Side-chain replacements in a nanobody against a colicin D immunity protein

The nanobody covers a mostly helical surface of its target, a bacterial protein containing a colicin D immunity protein domain. The surface joins the N-terminal helix to parts of later helices and a short loop near the C terminus.

Target sequence: MNLSKKYQELIVLLTQFLNGTLDADVLQKFVWEIIDYFSSAEKRDLPPVEEFEKVFWYVVWEVQHLATEDHLDDGTAQRELKEALAFLKGERSFPEEYIGRRP

Starting nanobody sequence: QVQLVESGGGLVQSGDSLRLSCTASGRISSDNLVGWYRQAPGKRRELVADIIGENVPDYADSVKGRFTISRDNTKDTVYLQMNSLKPEDTAVYYCNALIIEEMRGYWGKGTQVTVSS

Predicted starting complex, target first:
């Protein structure tokens, strides 16, 4: 699994979701499949951790959390996801104290 | 290494149109994020519009319906068509590219847009 490509895809899907052109189920399935892959694989078979992964995993977990609570379409969730997208884009600085780790 | 050069800024009147261009020297894949930010005096730099992939644009609410971002896949060039300009649109406009594989952003020097009433 190429995480830089998944990072680019996450920007695309989140943009489409926030603009109302992507179903929540598509975004939920995307993050779930990534989490499942990393949860199921042997650690030695996984690529080395990349620096961009902190922001990536932070956003993946945020999406998964909101989807699990069935709140992806909530107005508060929409604001949180816009901020997450801003972090992915480098539009807003990602705080050093925030956590983003593989499963 | 990427250098970004903006062009097309200028002084116009309210209601006029301008088209900004951003040309990249160096390798930019269509998979990278390219867009426009602006900064007015005394304000934070803000996202105006960006585009990723072949045609996944995003816009600030203040410019939706008036501005259109587009990409020429053959020229490493991104355009911002600015219609129905308002004095509030007065700012320095910066091109930005995020090269995801590097996790590195590149900025142009900016181009001034001034809209008089």
């Amino acid at each position: 699994m190429n995480l830089s490509k998944k990072y680019q895809e996450l920007i695309v899907l989140l943009t489409q979701f926030l603009n109302g052109t992507l179903d929540a189920d598509v975004l939920q399935k995307f993050v779930w499949e990534i989490i499942d892959y990393f949860s199921s694989a042997e650690k030695r078979d996984l690529p080395p951790v990349e620096e961009f992964e902190k922001v990536f995993w932070y956003v993946v977990w945020e999406v998964q959390h909101l989807a699990t609570e069935d709140h992806l379409d909530d107005g508060t969730a929409q604001r949180e996801l816009k901020e997450a997208l801003a972090f992915l884009k480098g539009e807003r600085s990602f705080p050093e104290e925030y956590i983003g780790r593989r499963p | 290494q990427v250098q970004l050069v903006e062009s097309g800024g200028g002084l116009v009147q309210s209601g006029d149109s301008l088209r900004l261009s951003c040309t990249a020297s160096g390798r930019i894949s269509s998979d990278n994020l390219v867009g426009w930010y602006r900064q007015a005096p005394g304000k934070r730099r803000e996202l105006v519009a960006d585009i990723i992939g072949e045609n996944v644009p995003d816009y600030a609410d203040s410019v939706k319906g008036r501005f259109t971002i587009s990409r020429d896949n053959t020229k490493d060039t991104v355009y911002l068509q600015m219609n129905s300009l308002k004095p509030e649109d007065t700012a320095v406009y910066y091109c930005n590219a995020l090269i995801i594989e590097e996790m590195r952003g590149y900025w142009g020097k900016g181009t001034q847009v001034t809209v008089s009433s």

All structures and effects on binding are evaluated by computer modelling, and none is measured. Residues are numbered sequentially along each chain, without an antibody numbering scheme. Every replacement is in the nanobody, and each round is compared with the baseline, the best design up to that point.

Round 1. D50->T/I52->V alters CDR2, where D50 forms a salt bridge with target K89 and I52 rests against target Q8, I11 and V12. The pair is predicted to be severely harmful and is dropped. The model cannot place the variant reliably. Losing the charge, shortening the hydrophobic side chain, or both could be responsible.

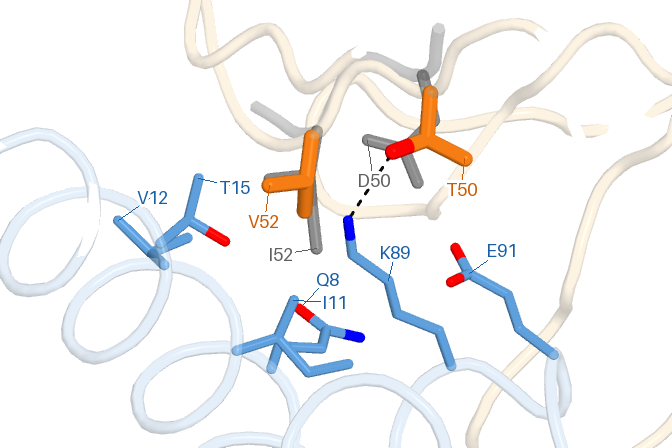
D50->T/I52->V near target Q8, I11, V12 and K89, with old side chains gray, new ones orange and target residues blue. In every panel, a dashed line is a polar contact in that particular model; a bond that most other predictions lack is treated as absent in the text.

Round 2. I100->M/M103->L changes CDR3, where I100 touches target Y7 and Q8, and M103 touches target Y7 and F52. A strongly harmful effect is predicted, so the baseline stands. M100 trades Y7 for I11, L103 keeps the methionine's partners, and binder D50 fits less closely against target K89. These modest shifts do not explain so large a decline.

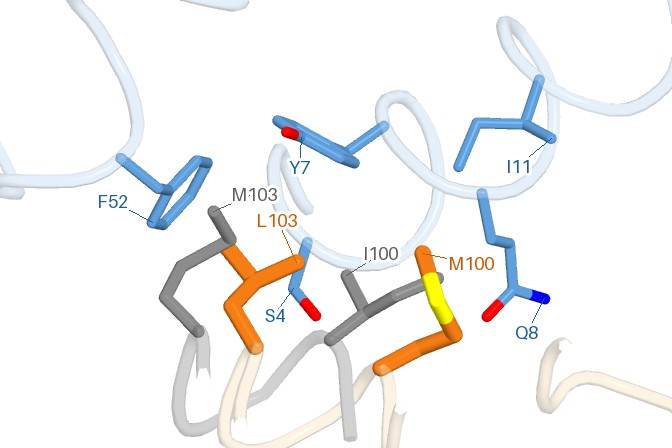
I100->M/M103->L with target Y7, Q8, I11 and F52.

Round 3. I100->K puts a positive charge where isoleucine meets target Y7 and Q8. It is predicted to be very harmful and is discarded. No dependable binding arrangement emerges. A likely reason is the cost of stripping water from a charged amine in a partly hydrophobic site.

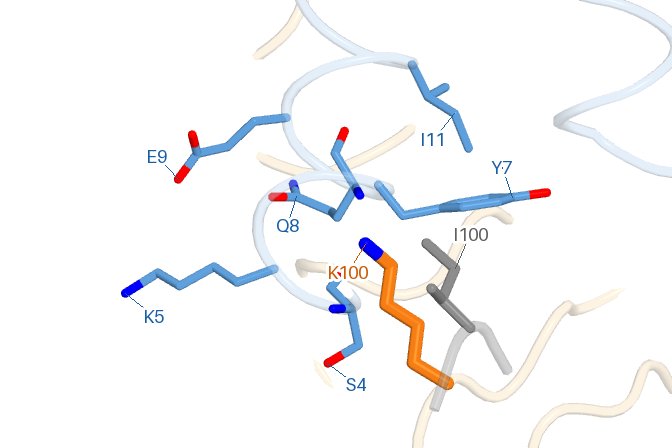
I100->K overlaid on the earlier design's pose, near target S4, K5, Y7, Q8 and I11.

Round 4. L98->F/G105->H enlarges two CDR3 residues: L98 lies against target K89, while G105 has no lasting target contact. The combination is predicted to be helpful, and both replacements enter the baseline. F98 covers target K89 and G90, and H105 rests on G90 and hydrogen-bonds to the backbone of both. Binder E101 also gains a hydrogen bond to target S4. The rings probably fit the exposed backbone at this helix end better, though their separate contributions are unknown.

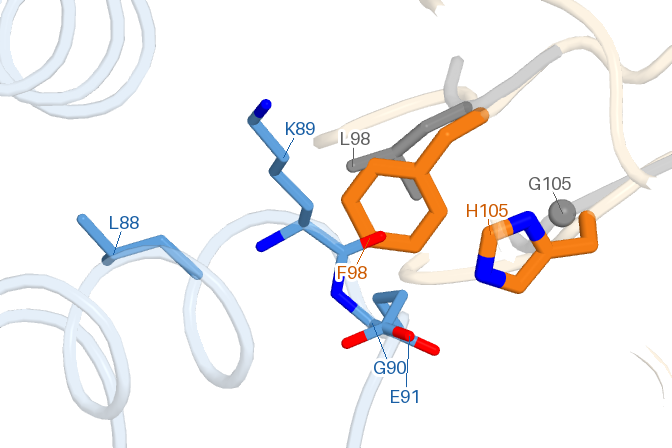
L98->F/G105->H with target L88, K89, G90 and E91.

Round 5. E54->D/I100->F shortens a CDR2 residue with no stable target contact and puts a ring in place of the isoleucine beside target Y7 and Q8. The prediction is harmful, and neither is kept. F100 additionally reaches target S4, but hydrogen bonds from binder E101 to S4 and from H105 to the target K89 backbone disappear. D54 makes no stable contact, which suggests that the ring unsettles CDR3.

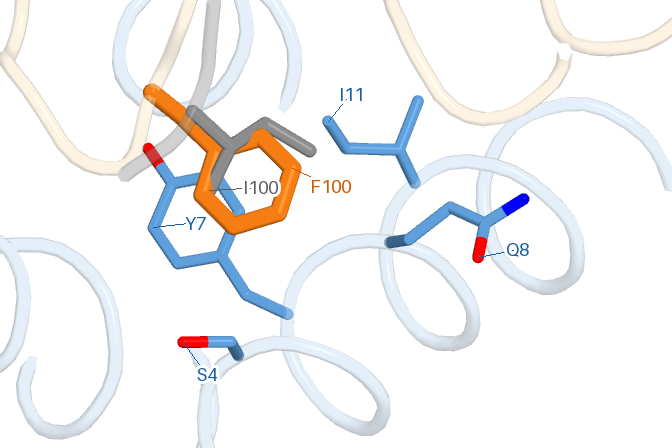
I100->F with target S4, Y7, Q8 and I11.

Round 6. E54->D is tested alone, at a position that does not engage the target. It is predicted to be harmless, with no advantage, and is not adopted. D54 remains unengaged, while binder I100 picks up target F52. This points to I100->F as the cause of the decline in round 5.

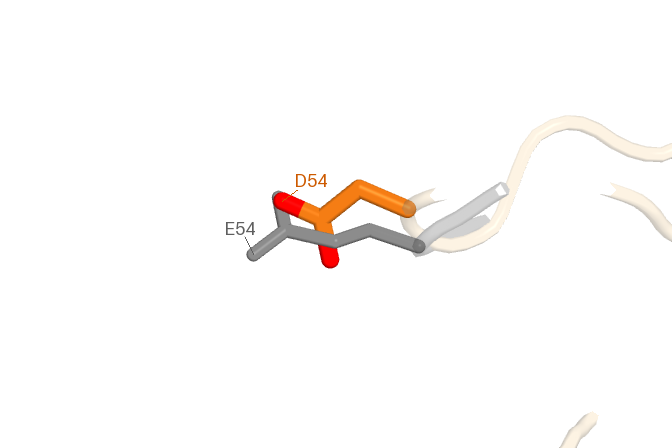
E54->D, with no target residue close enough to be drawn.

Round 7. D50->F substitutes an aromatic ring for the aspartate paired with target K89. The model predicts it to be harmful, so D50 stays. F50 touches K89 but cannot form the salt bridge. Binder D31 and the G53 backbone gain hydrogen bonds to target Q8, and L33 reaches target I11, but V56 and D58 leave target T15 and E101 loses its bond to S4. These gains apparently cannot make up for the missing charge pair and the shifted fit.

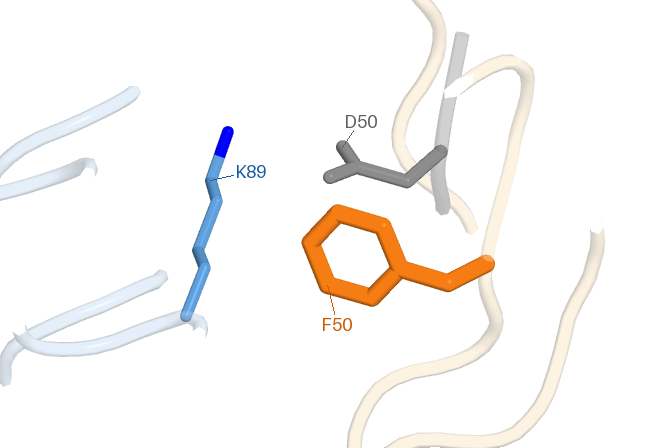
D50->F with target K89.

Round 8. I100->F/M103->L revisits the CDR3 residues that share target Y7, with I100 also touching target Q8 and M103 target F52. This pairing is predicted to be harmful and is set aside. F100 retains Y7 and Q8, L103 holds only F52, and binder H105 loses its bond to the target K89 backbone. Phenylalanine may again be at fault, but the leucine's share cannot be separated.

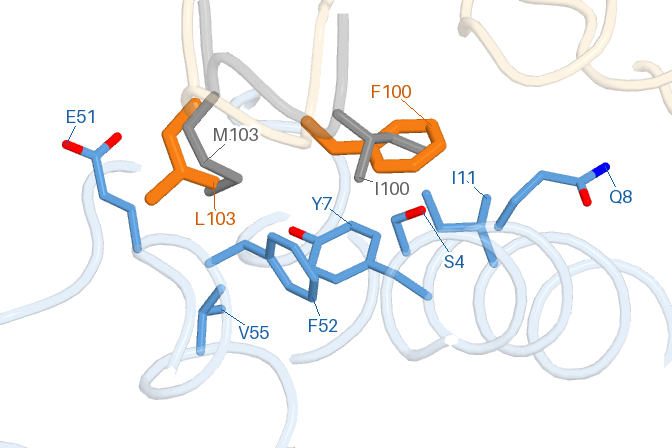
I100->F/M103->L with target Y7, Q8, E51 and F52.

Round 9. I100->L moves the branch point of the side chain next to target Y7 and Q8. Although conservative, it is predicted to be harmful and is not retained. L100 meets target S4, Y7 and F52 but leaves Q8, and binder E101 loses its bond to S4. Binder L47 parts from target E91, while D50 loosens against K89 and approaches the like-charged E91. Shape at position 100 seems to influence how the whole nanobody sits.

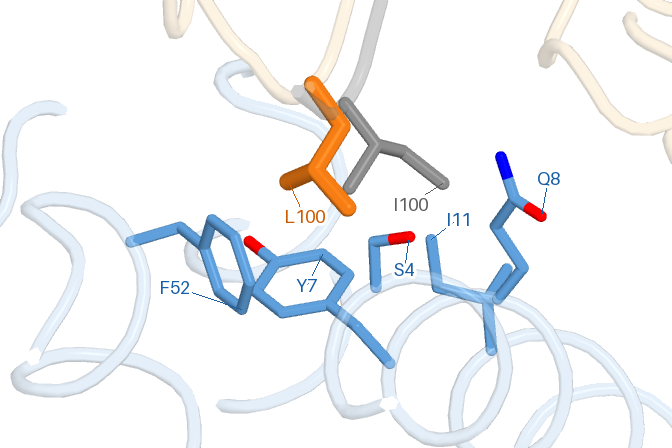
I100->L with target S4, Y7, Q8, I11 and F52.

Round 10. P57->T replaces a CDR2 proline that only grazes target T15 and N19. The predicted effect is harmless but brings no gain, so proline remains. The T57 backbone hydrogen-bonds to N19, while binder D50 loosens against target K89 and comes near E91. The new bond may be offset by that repulsion, or may simply be worth little at the rim.

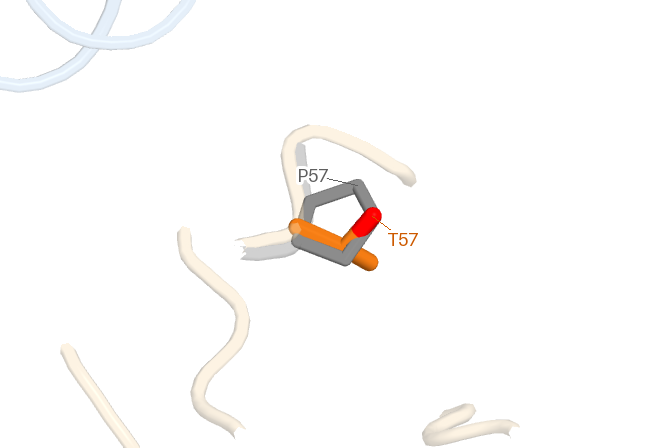
P57->T, with no target residue near enough to appear.

Round 11. F98->Y adds a hydroxyl to the CDR3 ring lying over target K89 and G90. The replacement is predicted to be harmless, and F98 stays. Y98 covers the same residues, binder M103 reaches target E51, and H105 loses its bond to the K89 backbone. Either ring appears to serve, with no partner evident for the hydroxyl.

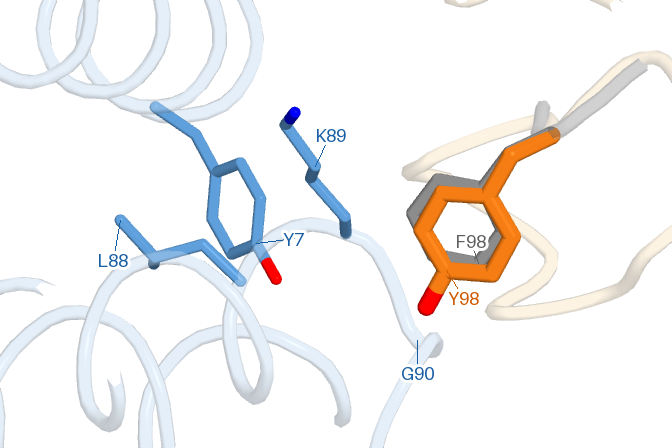
F98->Y with target Y7, L88, K89 and G90.

Round 12. M103->W brings a bulky ring to the CDR3 position touching target Y7 and F52. Modelling rates it harmless, roughly level with the unchanged baseline. W103 adds target E51 and V55, but binder F98 loses contact with target G90 and H105 loses its bond to that residue's backbone. Wider coverage on one side of CDR3 seems to be paid for on the other.

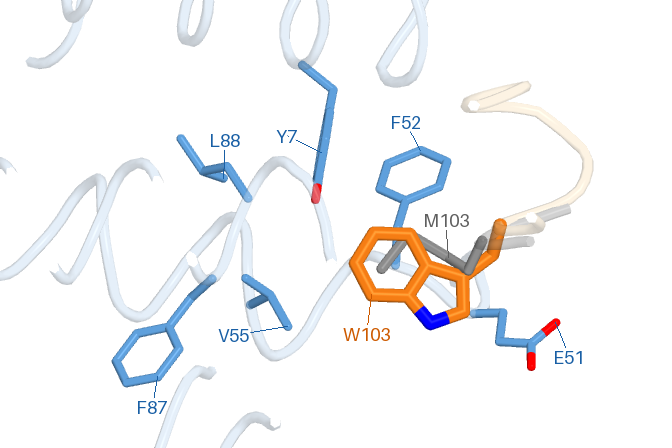
M103->W with target Y7, E51, F52 and V55.

Round 13. D58->S removes a CDR2 carboxylate that lies against target T15 and forms a salt bridge with K89. This is predicted to be harmless, though it is not carried forward. S58 hardly reaches either residue, binder D50 fits less closely against K89, and I100 gains target F52. The D58 bridge appears dispensable, perhaps because D50 still supplies a countercharge.

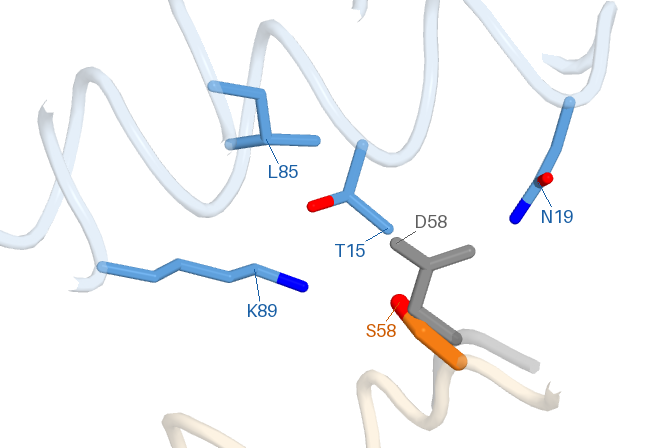
D58->S with target T15, N19, L85 and K89.

Round 14. L33->D/V56->K introduces charges where CDR1 L33 touches target K89 and CDR2 V56 touches target T15. The pair is predicted to be highly harmful and is abandoned. The modelled complex is too uncertain to assign contacts. Burying either charge in place of a nonpolar side chain could be costly, even with K89 available to the aspartate.

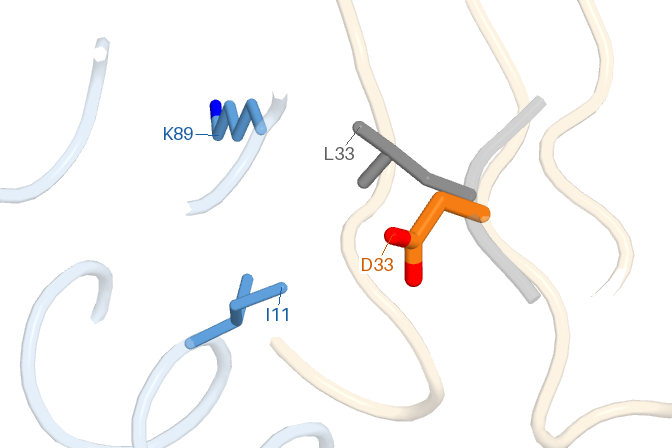
L33->D superimposed on the earlier design's pose, with target I11 and K89.

Round 15. V56->P places proline at the CDR2 contact with target T15. A harmful effect is predicted, and valine stays. P56 leaves T15 and only brushes target Q16. Binder D31 and Y37 gain hydrogen bonds to target Q8 and E91, respectively, but I52 leaves target I11, L47 leaves E91 and D50 loosens against K89. Proline's backbone constraint may disturb CDR2 in addition to removing the valine's contact.

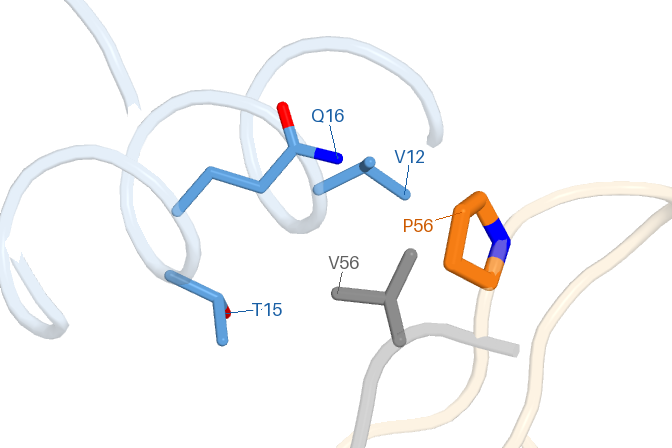
V56->P with target V12, T15 and Q16.

Round 16. S30->D/E102->I changes CDR1 S30, which skims target Q8, and CDR3 E102, which skims target E51. Together they are predicted to be harmless, leaving the baseline as it is. Both new residues stay marginal, and binder E101 loses its bond to target S4. These positions probably lie too far out for their chemistry to matter much.

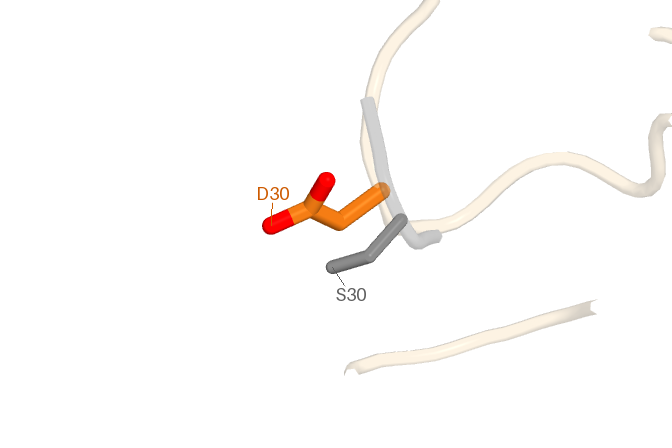
S30->D, with no target residue within drawing range.

Round 17. I100->W installs an indole in the CDR3 site beside target Y7 and Q8. It is predicted to be helpful and joins the baseline. W100 keeps both contacts, adds target I11 and F52, and hydrogen-bonds to the side chain and backbone of target S4. Binder M103 gains target E51, while H105 loses its bond to the K89 backbone. Tryptophan probably suits the site because it combines a broad nonpolar face with an NH donor, which phenylalanine, leucine and methionine lack.

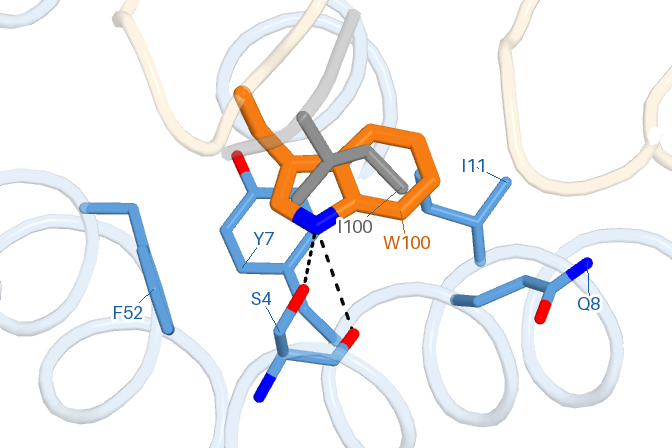
I100->W with target S4, Y7, Q8, I11 and F52.

Round 18. D50->I/E102->P removes the CDR2 aspartate bridging to target K89 and puts proline at a CDR3 position only faintly touching target E51. The outcome is predicted to be severely harmful, so neither is kept. The model finds no trustworthy placement. Loss of the salt bridge would fit the earlier replacements of D50, but proline could also distort CDR3.

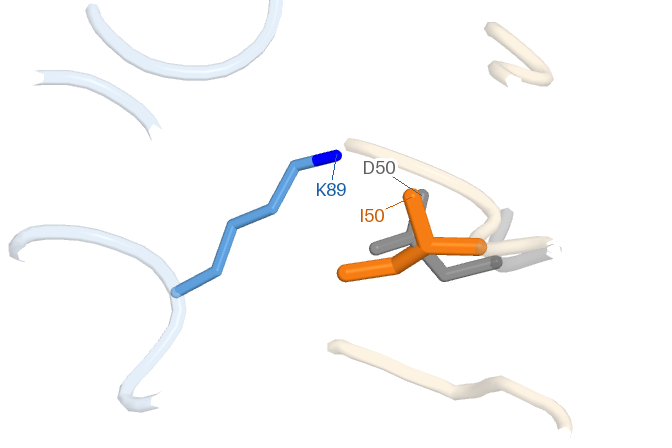
D50->I laid over the earlier design's pose, with target K89.

Round 19. P57->T is tried on the W100 baseline, where the proline still only grazes target T15 and N19. It is again predicted to be harmless and is left out. T57 stays at the fringe of both residues, without the backbone bond seen in round 10, consistent with a minor role for this position.

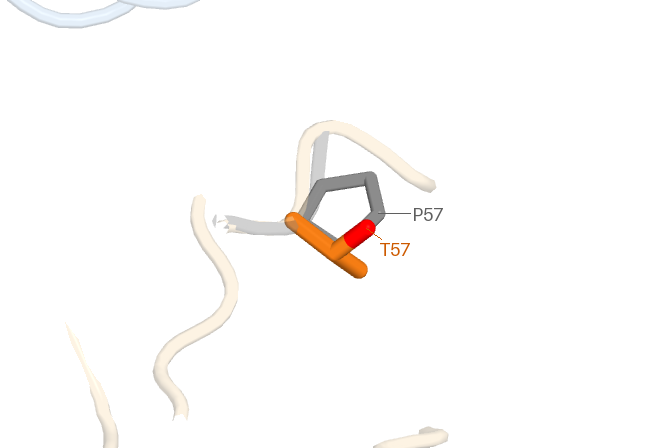
P57->T, with no target residue close enough to show.

The best design is that of round 17, carrying L98->F/I100->W/G105->H. It is predicted to bind far better than the starting nanobody, and its modelled interface is well defined. That interface also includes salt bridges from binder D31 to target K5 and from framework D61 to target K82, neither tested by replacement.

Final nanobody sequence: QVQLVESGGGLVQSGDSLRLSCTASGRISSDNLVGWYRQAPGKRRELVADIIGENVPDYADSVKGRFTISRDNTKDTVYLQMNSLKPEDTAVYYCNAFIWEEMRHYWGKGTQVTVSS

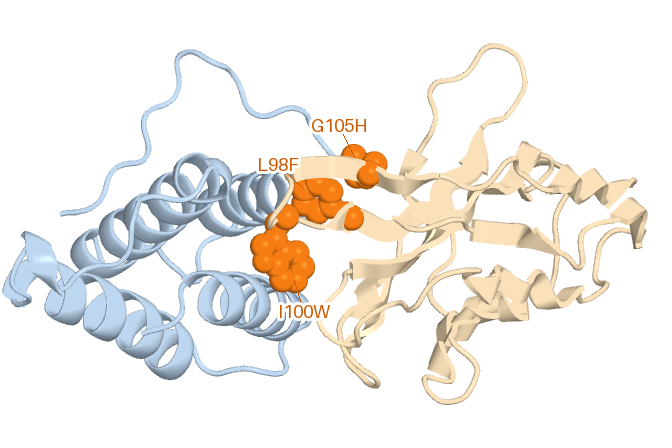
The final complex, with the target pale blue, the nanobody pale orange and side chains that differ from the start as orange spheres.

Against this target, the predictions favor a binder that holds both the patch formed by S4, Y7, Q8, I11 and F52 and the helix end at K89 and G90. The patch favors tryptophan at binder position 100, offering nonpolar surface and hydrogen bonding together. Target K89 favors aspartate at binder position 50, whereas the one at 58 can be spared. Around K89 and G90, the predictions favor phenylalanine or tyrosine at binder 98 together with histidine at 105, which bonds to the target backbone.

Binder L33, I52 and V56 are best kept nonpolar against target K89, I11, V12 and T15, although only V56 is tested alone. Binder position 103 accepts methionine or tryptophan beside target F52, and the replacements D at 30 and 54, T at 57 and I at 102 have little predicted effect. The predictions disfavor removing the charge at 50, placing proline at 56, introducing charges at 33 and 56 together, and using lysine or a merely hydrophobic substitute such as leucine or phenylalanine at 100.